How does an antibody grip a surface made largely of polar and charged side chains? This mostly helical site on phenylalanine--tRNA ligase from flowering plants (Mesangiospermae) mixes amides, acids and bases with a few hydrophobic residues. Water already suits much of it, so a binder must compensate for the water it displaces.

The target sequence: MLGFLVCMFGLQSLSLQFPQCYKDMSFWISDSFTENNLCEVVRGIAGDLAEEVRLIDNFTDKKGMTSHCYRIAYRSMERSLTNNEINQLQESVRETVQTKLNVVLR

The starting antibody Fv: VH: QVQLVQSGAEVKKPGASVKVSCKASGYTFGDYSIHWVRQAPGQGLEWMGYILPHIGLASYHQNFKDRVTMTRDTSISTAYMELSRLRSDDTAVYYCARYRIIDDVPSGFDIWGQGTTVTVSS VL: DIVMSQSPSSLSASVGDRVTITCKSSQSLYDSPDNKNKLAWYQQKPGKSPKLLIYWASTLESGVPDRFSGSGSGTDFTLTISSLQPEDFATYYCQQYYFGKTFGQGTKLEIK

Folding the sequences together gives this model.
């Protein structure tokens, strides 16, 4: 099992015809960061196109700064998503997490 | 052959609304976000917001958030920007622009519509 | 919003001159995950829409003459036109797309 499941946005179908696409996002977290707020951002932007968010890496550096890496699984139940469509979603997510969650992308 | 073609000039009274269209051709409409930028006479460029055409999600600059609505119709590859409660200082040329991503990295606005002049007479 | 300041506001020059326009942002435009400065330059002629010249601070857009070049990183950026041509007289804008989207106030390049 890759990473630690943070949220699941609906039933994950193992028999779907359409491929999943993963996008990873790493950032330094702040004291105010919560995974619930991350999931709210992802759901607000991607809706039904986001299936899950997993924490796939974390570490704390020598200065006590903590970095998390999250994997977002995107899939449509209706068709294959293009790389361009996923990139638009991921760009909106990246902007919003910086604004709402006070994180620094790495 | 890639282009964005906007609707024609509009003259409006204060308090009215205007809806500008932006028709895309030569590329897959859902693959790129469409941004709206305006330019008052003799002034610079002011970013207003964007829409993700494949899902219809819009995001607005705080200065417009109470008055602007961005929508699209995927069946005709067209984005729309509607600005309500018009004031004389909304007189401007309104542009739509395509936001390009190359290899997962944003690379600016590569294609612009020809602009739509909106005049609000006070 | 990230503030973009251009210098100079206007400039008179002759055909064949080398021209430099500067742009300063209120915060760094370097995007570490993408390893790019999210800065673009546009040319706009009267009555026309803007035209993309440079993206990622220094990458020349396809079809743009190589007399145009961009340099700089972080907060300080420069557009250079190595030998002005008659068609280069226009207004030039820098634009950040790191966080939100903000344009500089423009630099009007006029014939001397």

Binder residues are labelled HC (heavy chain) or LC (light chain), and unlabelled residues belong to the target. Numbering is sequential along each chain rather than by an antibody scheme. All structures and binding outcomes here are computed, not measured.

## HC Tyr99 to Asn

The first candidate carries HC Tyr99 to Asn and is predicted to underperform the starting design. This CDR-H3 tyrosine only grazes Glu91, yet with asparagine the complex cannot be modelled reliably. The ring may support the loop's shape, though the contacts leave the cause open.

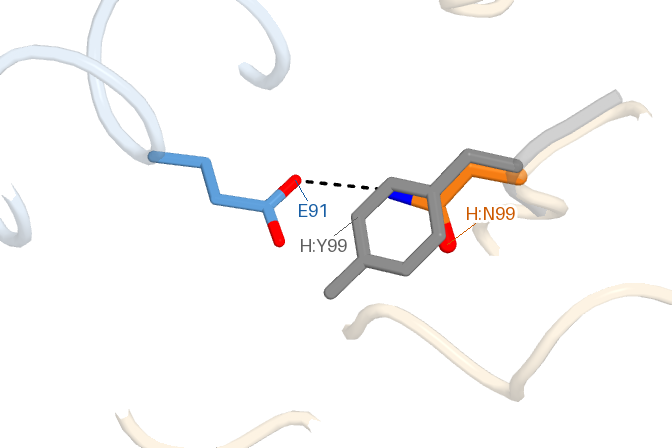
HC Tyr99 to Asn beside Glu91, with the old side chain gray, the new one orange and the target blue. Only one of the repeated predictions is pictured each time, with dashes for its possible hydrogen bonds; the text counts only contacts that most of the models share.

## LC Asp31 to Asn

Following LC Asp31 to Asn, the antibody is expected to bind far less tightly. The CDR-L1 aspartate forms a salt bridge with Arg94, while the variant has no dependable pose. Asparagine is similar in size but neutral, which suggests that the charge matters.

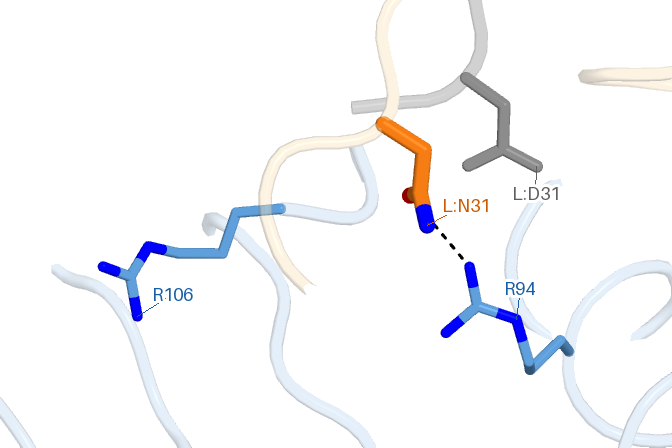
LC Asp31 to Asn, with Arg94 and Arg106.

## LC Phe99 to Lys

With LC Phe99 to Lys, predicted binding is enhanced, and this candidate becomes the running best. In CDR-L3, phenylalanine rests against Thr99, whereas lysine lies against Gln98. HC Asp104 also loses its hydrogen bond to Asn83 and its packing with Asn87. The contacts do not clearly explain the gain, but this polar patch may be a poor home for a bulky hydrophobic ring.

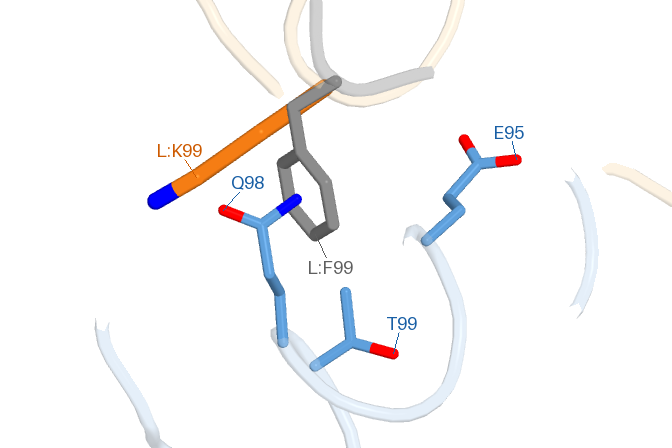
LC Phe99 to Lys, with Glu95, Gln98 and Thr99.

## HC His54 to Phe

Adding HC His54 to Phe gives a candidate predicted to outperform the running best, so this change is carried forward too. In the preceding design, the CDR-H2 histidine leans on Glu85 alone. Phenylalanine also reaches Leu49, Gln88 and Leu89, and its nonpolar ring probably suits the leucines and the carbon stems of their polar neighbours. Elsewhere, HC Asp104 regains its packing with Asn87, and LC Lys99 meets Thr99.

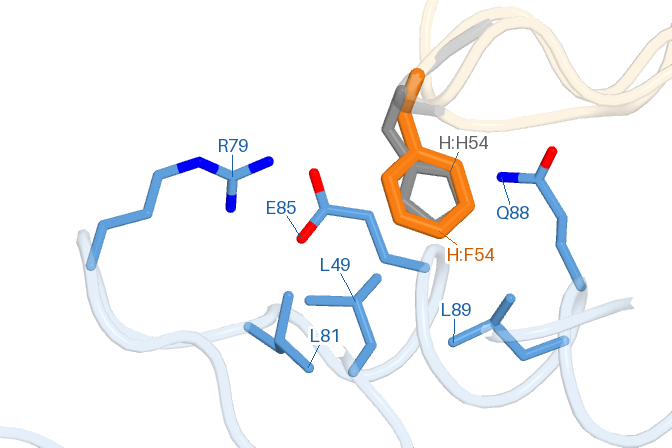
HC His54 to Phe among Leu49, Glu85, Gln88 and Leu89.

## HC Asp31 to Leu

After HC Asp31 to Leu, the antibody is predicted to bind less tightly. Leucine keeps this CDR-H1 position's packing against Asn84 and its backbone hydrogen bond to Gln88, but loses the hydrogen bond to Asn84. Covering that amide without offering a polar partner is the likely cost.

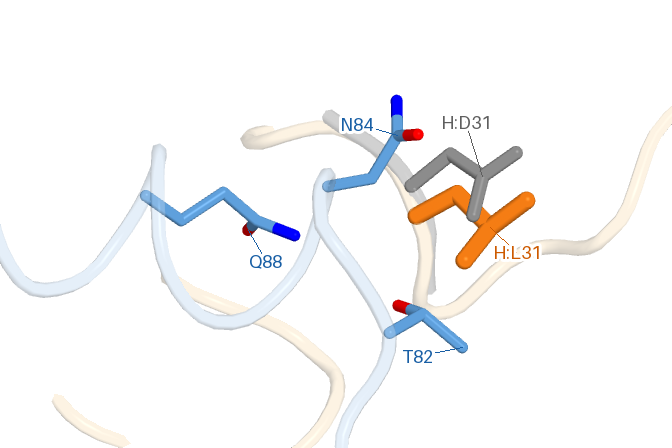
HC Asp31 to Leu, with Thr82, Asn84 and Gln88.

## HC Phe54 to Gly

With HC Phe54 to Gly, computed binding is reduced. The ring's contacts with Leu49, Glu85, Gln88 and Leu89 give way to a backbone hydrogen bond with Arg79. HC Leu52 picks up Leu89 and HC Ile55 picks up Leu49, but these neighbours apparently cannot replace the missing ring.

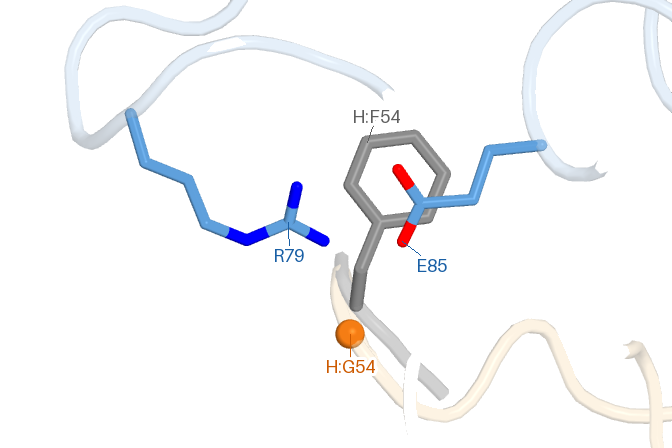
HC Phe54 to Gly near Arg79 and Glu85, with the old binder overlaid on the new pose.

## HC Phe54 to Arg

The candidate carrying HC Phe54 to Arg is predicted to fall far below the running best. Arginine lies along Glu85 and forms a salt bridge with it, but gives up the ring's other partners. HC Leu52 and HC Ile55 again cover the target's leucines, and LC Tyr98 gains a hydrogen bond to Gln98.

However, HC Ser33 loses its backbone hydrogen bond to Gln88, HC Ile101 its contact with Asn87, and HC Asp104 its salt bridge with Lys23. Fitting a charge into this partly hydrophobic spot seems to disturb the wider interface.

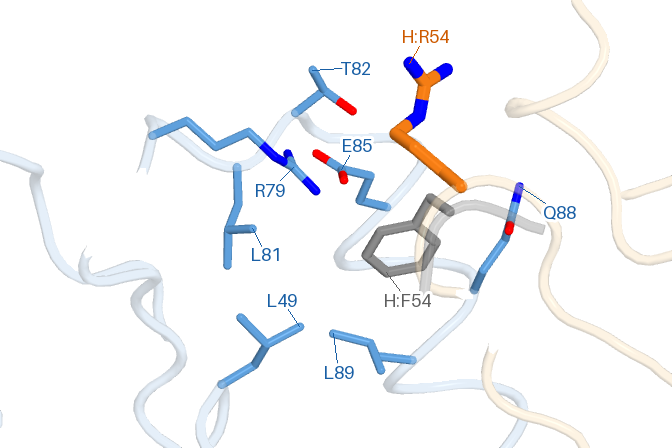
HC Phe54 to Arg among Leu49, Arg79, Glu85, Gln88 and Leu89.

## LC Tyr98 to Ser

Following LC Tyr98 to Ser, the antibody is expected to bind about as tightly as the running best, which stays in place. Either CDR-L3 side chain only brushes Gln98, so the ring appears dispensable. A new hydrogen bond from LC Ser32 to the Leu105 backbone brings no evident benefit.

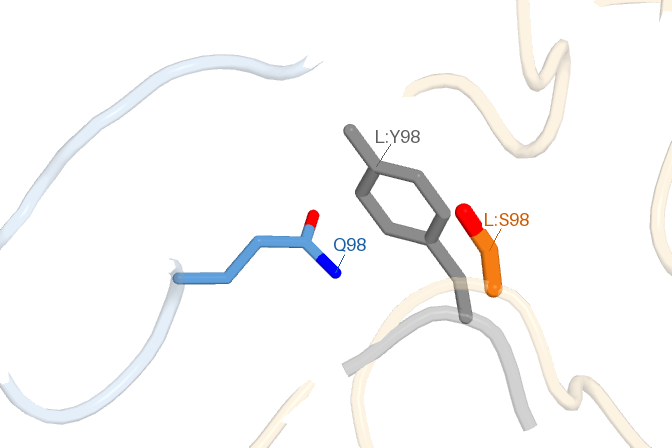
LC Tyr98 to Ser beside Gln98.

## HC Phe54 to Leu

With HC Phe54 to Leu, predicted binding is reduced. Leucine retains Leu49 and Glu85 but misses Gln88 and Leu89, suggesting that this spot needs the ring's breadth as well as its hydrophobicity. Other contacts shift too: HC Gly30 loses its backbone hydrogen bond to Gln88, and HC Asp31 bonds to Thr82 while approaching the like-charged Glu85.

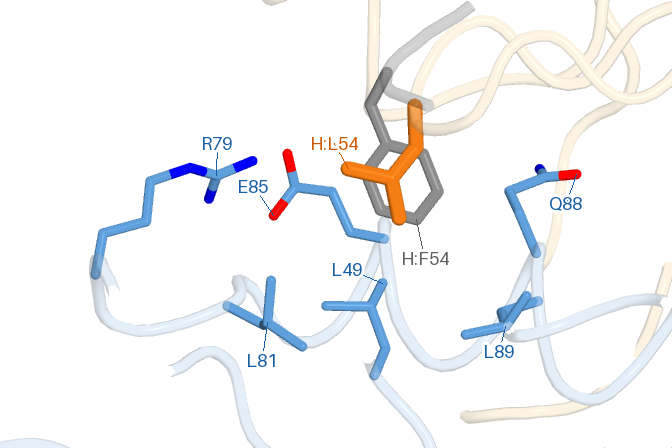
HC Phe54 to Leu among Leu49, Glu85, Gln88 and Leu89.

## HC Tyr32 to Gly

The candidate with HC Tyr32 to Gly roughly matches the running best in predicted binding and is not carried forward. This CDR-H1 position has only marginal contact with Gln88 before and after, so there is probably little to lose. HC Ile101 gains packing with Glu91, while HC Asp104 loses packing with Asn87.

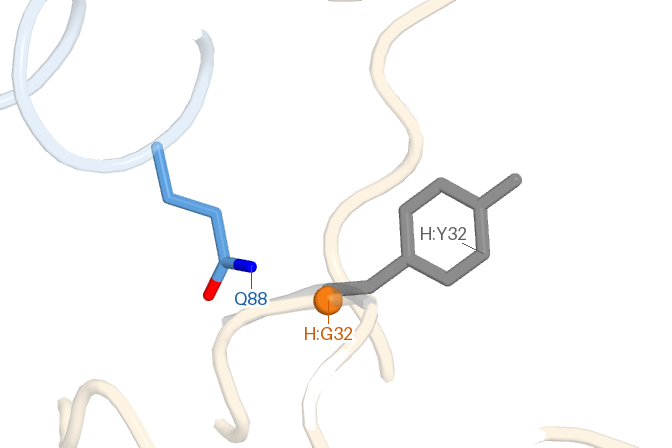
HC Tyr32 to Gly beside Gln88.

## LC Ser32 to Arg

After LC Ser32 to Arg, the antibody is expected to bind about as tightly as before, and serine stays. The CDR-L1 serine skims Leu105 and Arg106. Arginine settles against Arg106, while LC Lys99 loses contact with Gln98. That loss, or the proximity of like charges, may offset the added packing.

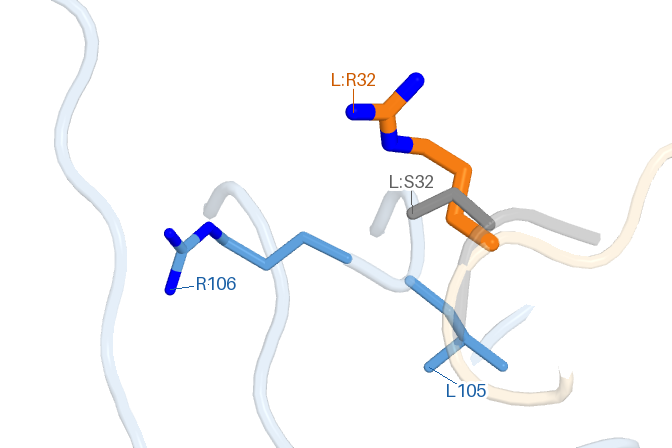
LC Ser32 to Arg, with Leu105 and Arg106.

## HC Leu57 to Ala

With HC Leu57 to Ala, computed binding is essentially unaltered, and the running best stands. The CDR-H2 leucine sits against Ile45, which alanine hardly reaches. Although it pairs hydrophobic side chains, the leucine's contact seems to contribute little.

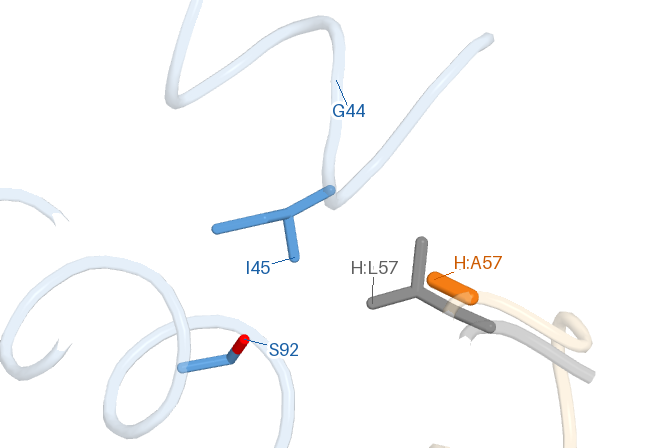
HC Leu57 to Ala, with Gly44, Ile45 and Ser92.

## HC Asp104 to Gly

The candidate carrying HC Asp104 to Gly is predicted to roughly match the running best and does not replace it. The CDR-H3 aspartate forms a salt bridge with Lys23 and both hydrogen bonds to and rests against Asn87. Glycine keeps just a faint touch on Asn87. The contacts do not explain this tolerance, though they may only repay the cost of stripping water from the aspartate.

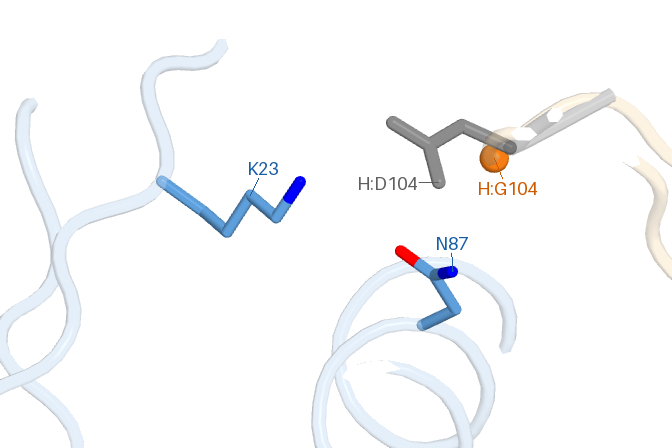
HC Asp104 to Gly, with Lys23 and Asn87.

## HC Leu57 to Tyr

Following HC Leu57 to Tyr, the antibody is predicted to bind more tightly and becomes the running best. Tyrosine keeps the Ile45 contact and extends to Gly44. Glycine leaves the helix backbone accessible, so a flat ring may cover surface that neither leucine nor alanine can use.

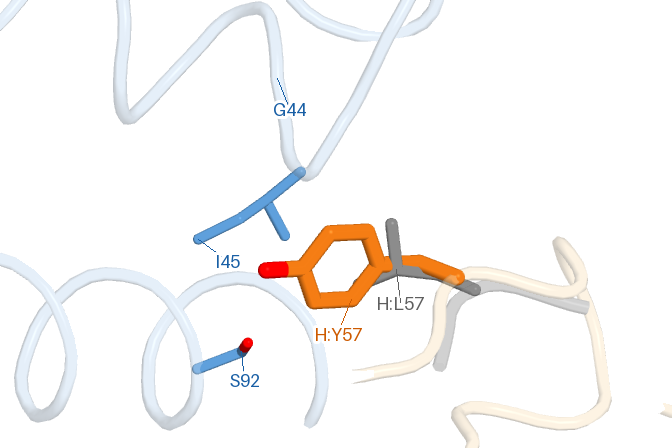
HC Leu57 to Tyr, with Gly44, Ile45 and Ser92.

## HC Leu52 to Arg

With HC Leu52 to Arg, predicted binding is sharply reduced. Like the CDR-H2 leucine, arginine lies against Gln88, and it adds hydrogen bonds to Ser92 and the Gln88 backbone. LC Lys38 is also no longer close to the like-charged Arg94. Yet HC Asp31 loses its backbone hydrogen bond to Gln88, and HC Tyr57 loses Gly44. Crowding a long, charged side chain into the interface probably costs more than the new bonds return.

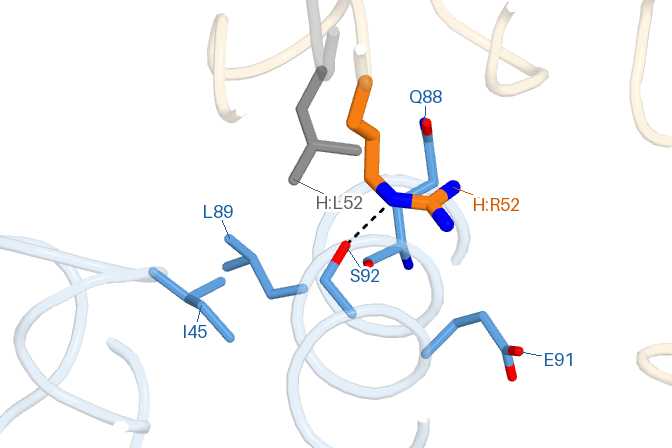
HC Leu52 to Arg among Ile45, Gln88, Leu89, Glu91 and Ser92.

## LC Lys99 to Ser

The candidate with LC Lys99 to Ser is about level with the running best in predicted binding, so lysine stays. Lysine lies against Gln98 and Thr99, which serine scarcely meets. The earlier gain here may therefore owe more to removing phenylalanine than to adding a charge.

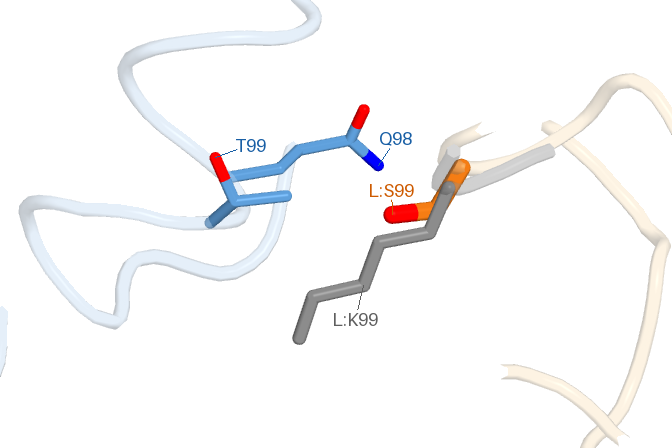
LC Lys99 to Ser, with Gln98 and Thr99.

## What this target wants

The best design combines LC Phe99 to Lys, HC His54 to Phe and HC Leu57 to Tyr. It is predicted to bind far better than the start, with a confidently modelled interface.

Its sequence: VH: QVQLVQSGAEVKKPGASVKVSCKASGYTFGDYSIHWVRQAPGQGLEWMGYILPFIGYASYHQNFKDRVTMTRDTSISTAYMELSRLRSDDTAVYYCARYRIIDDVPSGFDIWGQGTTVTVSS VL: DIVMSQSPSSLSASVGDRVTITCKSSQSLYDSPDNKNKLAWYQQKPGKSPKLLIYWASTLESGVPDRFSGSGSGTDFTLTISSLQPEDFATYYCQQYYKGKTFGQGTKLEIK

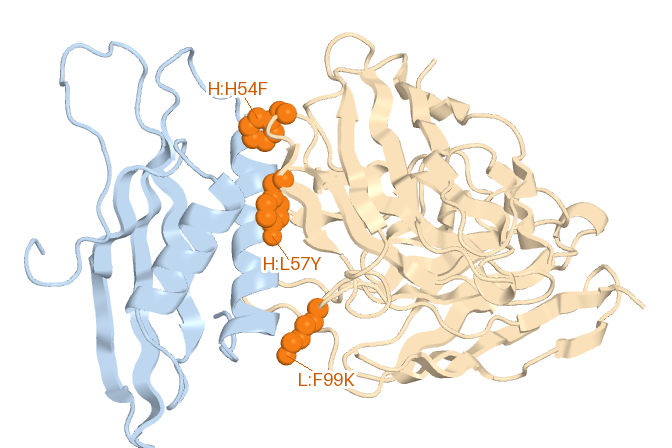
The whole final complex, with the target pale blue, the binder pale orange and the side chains that differ from the start as orange spheres.

The predictions favor aromatic rings in CDR-H2: HC Phe54 across Leu49, Glu85, Gln88 and Leu89, and HC Tyr57 over Gly44 and Ile45. They also favor a negative charge at LC Asp31 facing Arg94, a hydrogen-bonding side chain at HC Asp31 facing Asn84, and keeping HC Leu52 and HC Tyr99. The model also places CDR-H1 backbone hydrogen bonds on Gln88 and pairs LC Asp34 with Arg94 and LC Lys101 with Glu95, though no candidate isolates these contacts.

Small residues appear tolerated, one at a time, in place of HC Tyr32, HC Asp104, LC Tyr98 and LC Lys99. The predictions argue against phenylalanine at LC position 99, against shrinking HC Phe54, and strongly against neutralizing LC Asp31 or putting arginine at HC position 52 or 54, even when it brings a new hydrogen bond or salt bridge.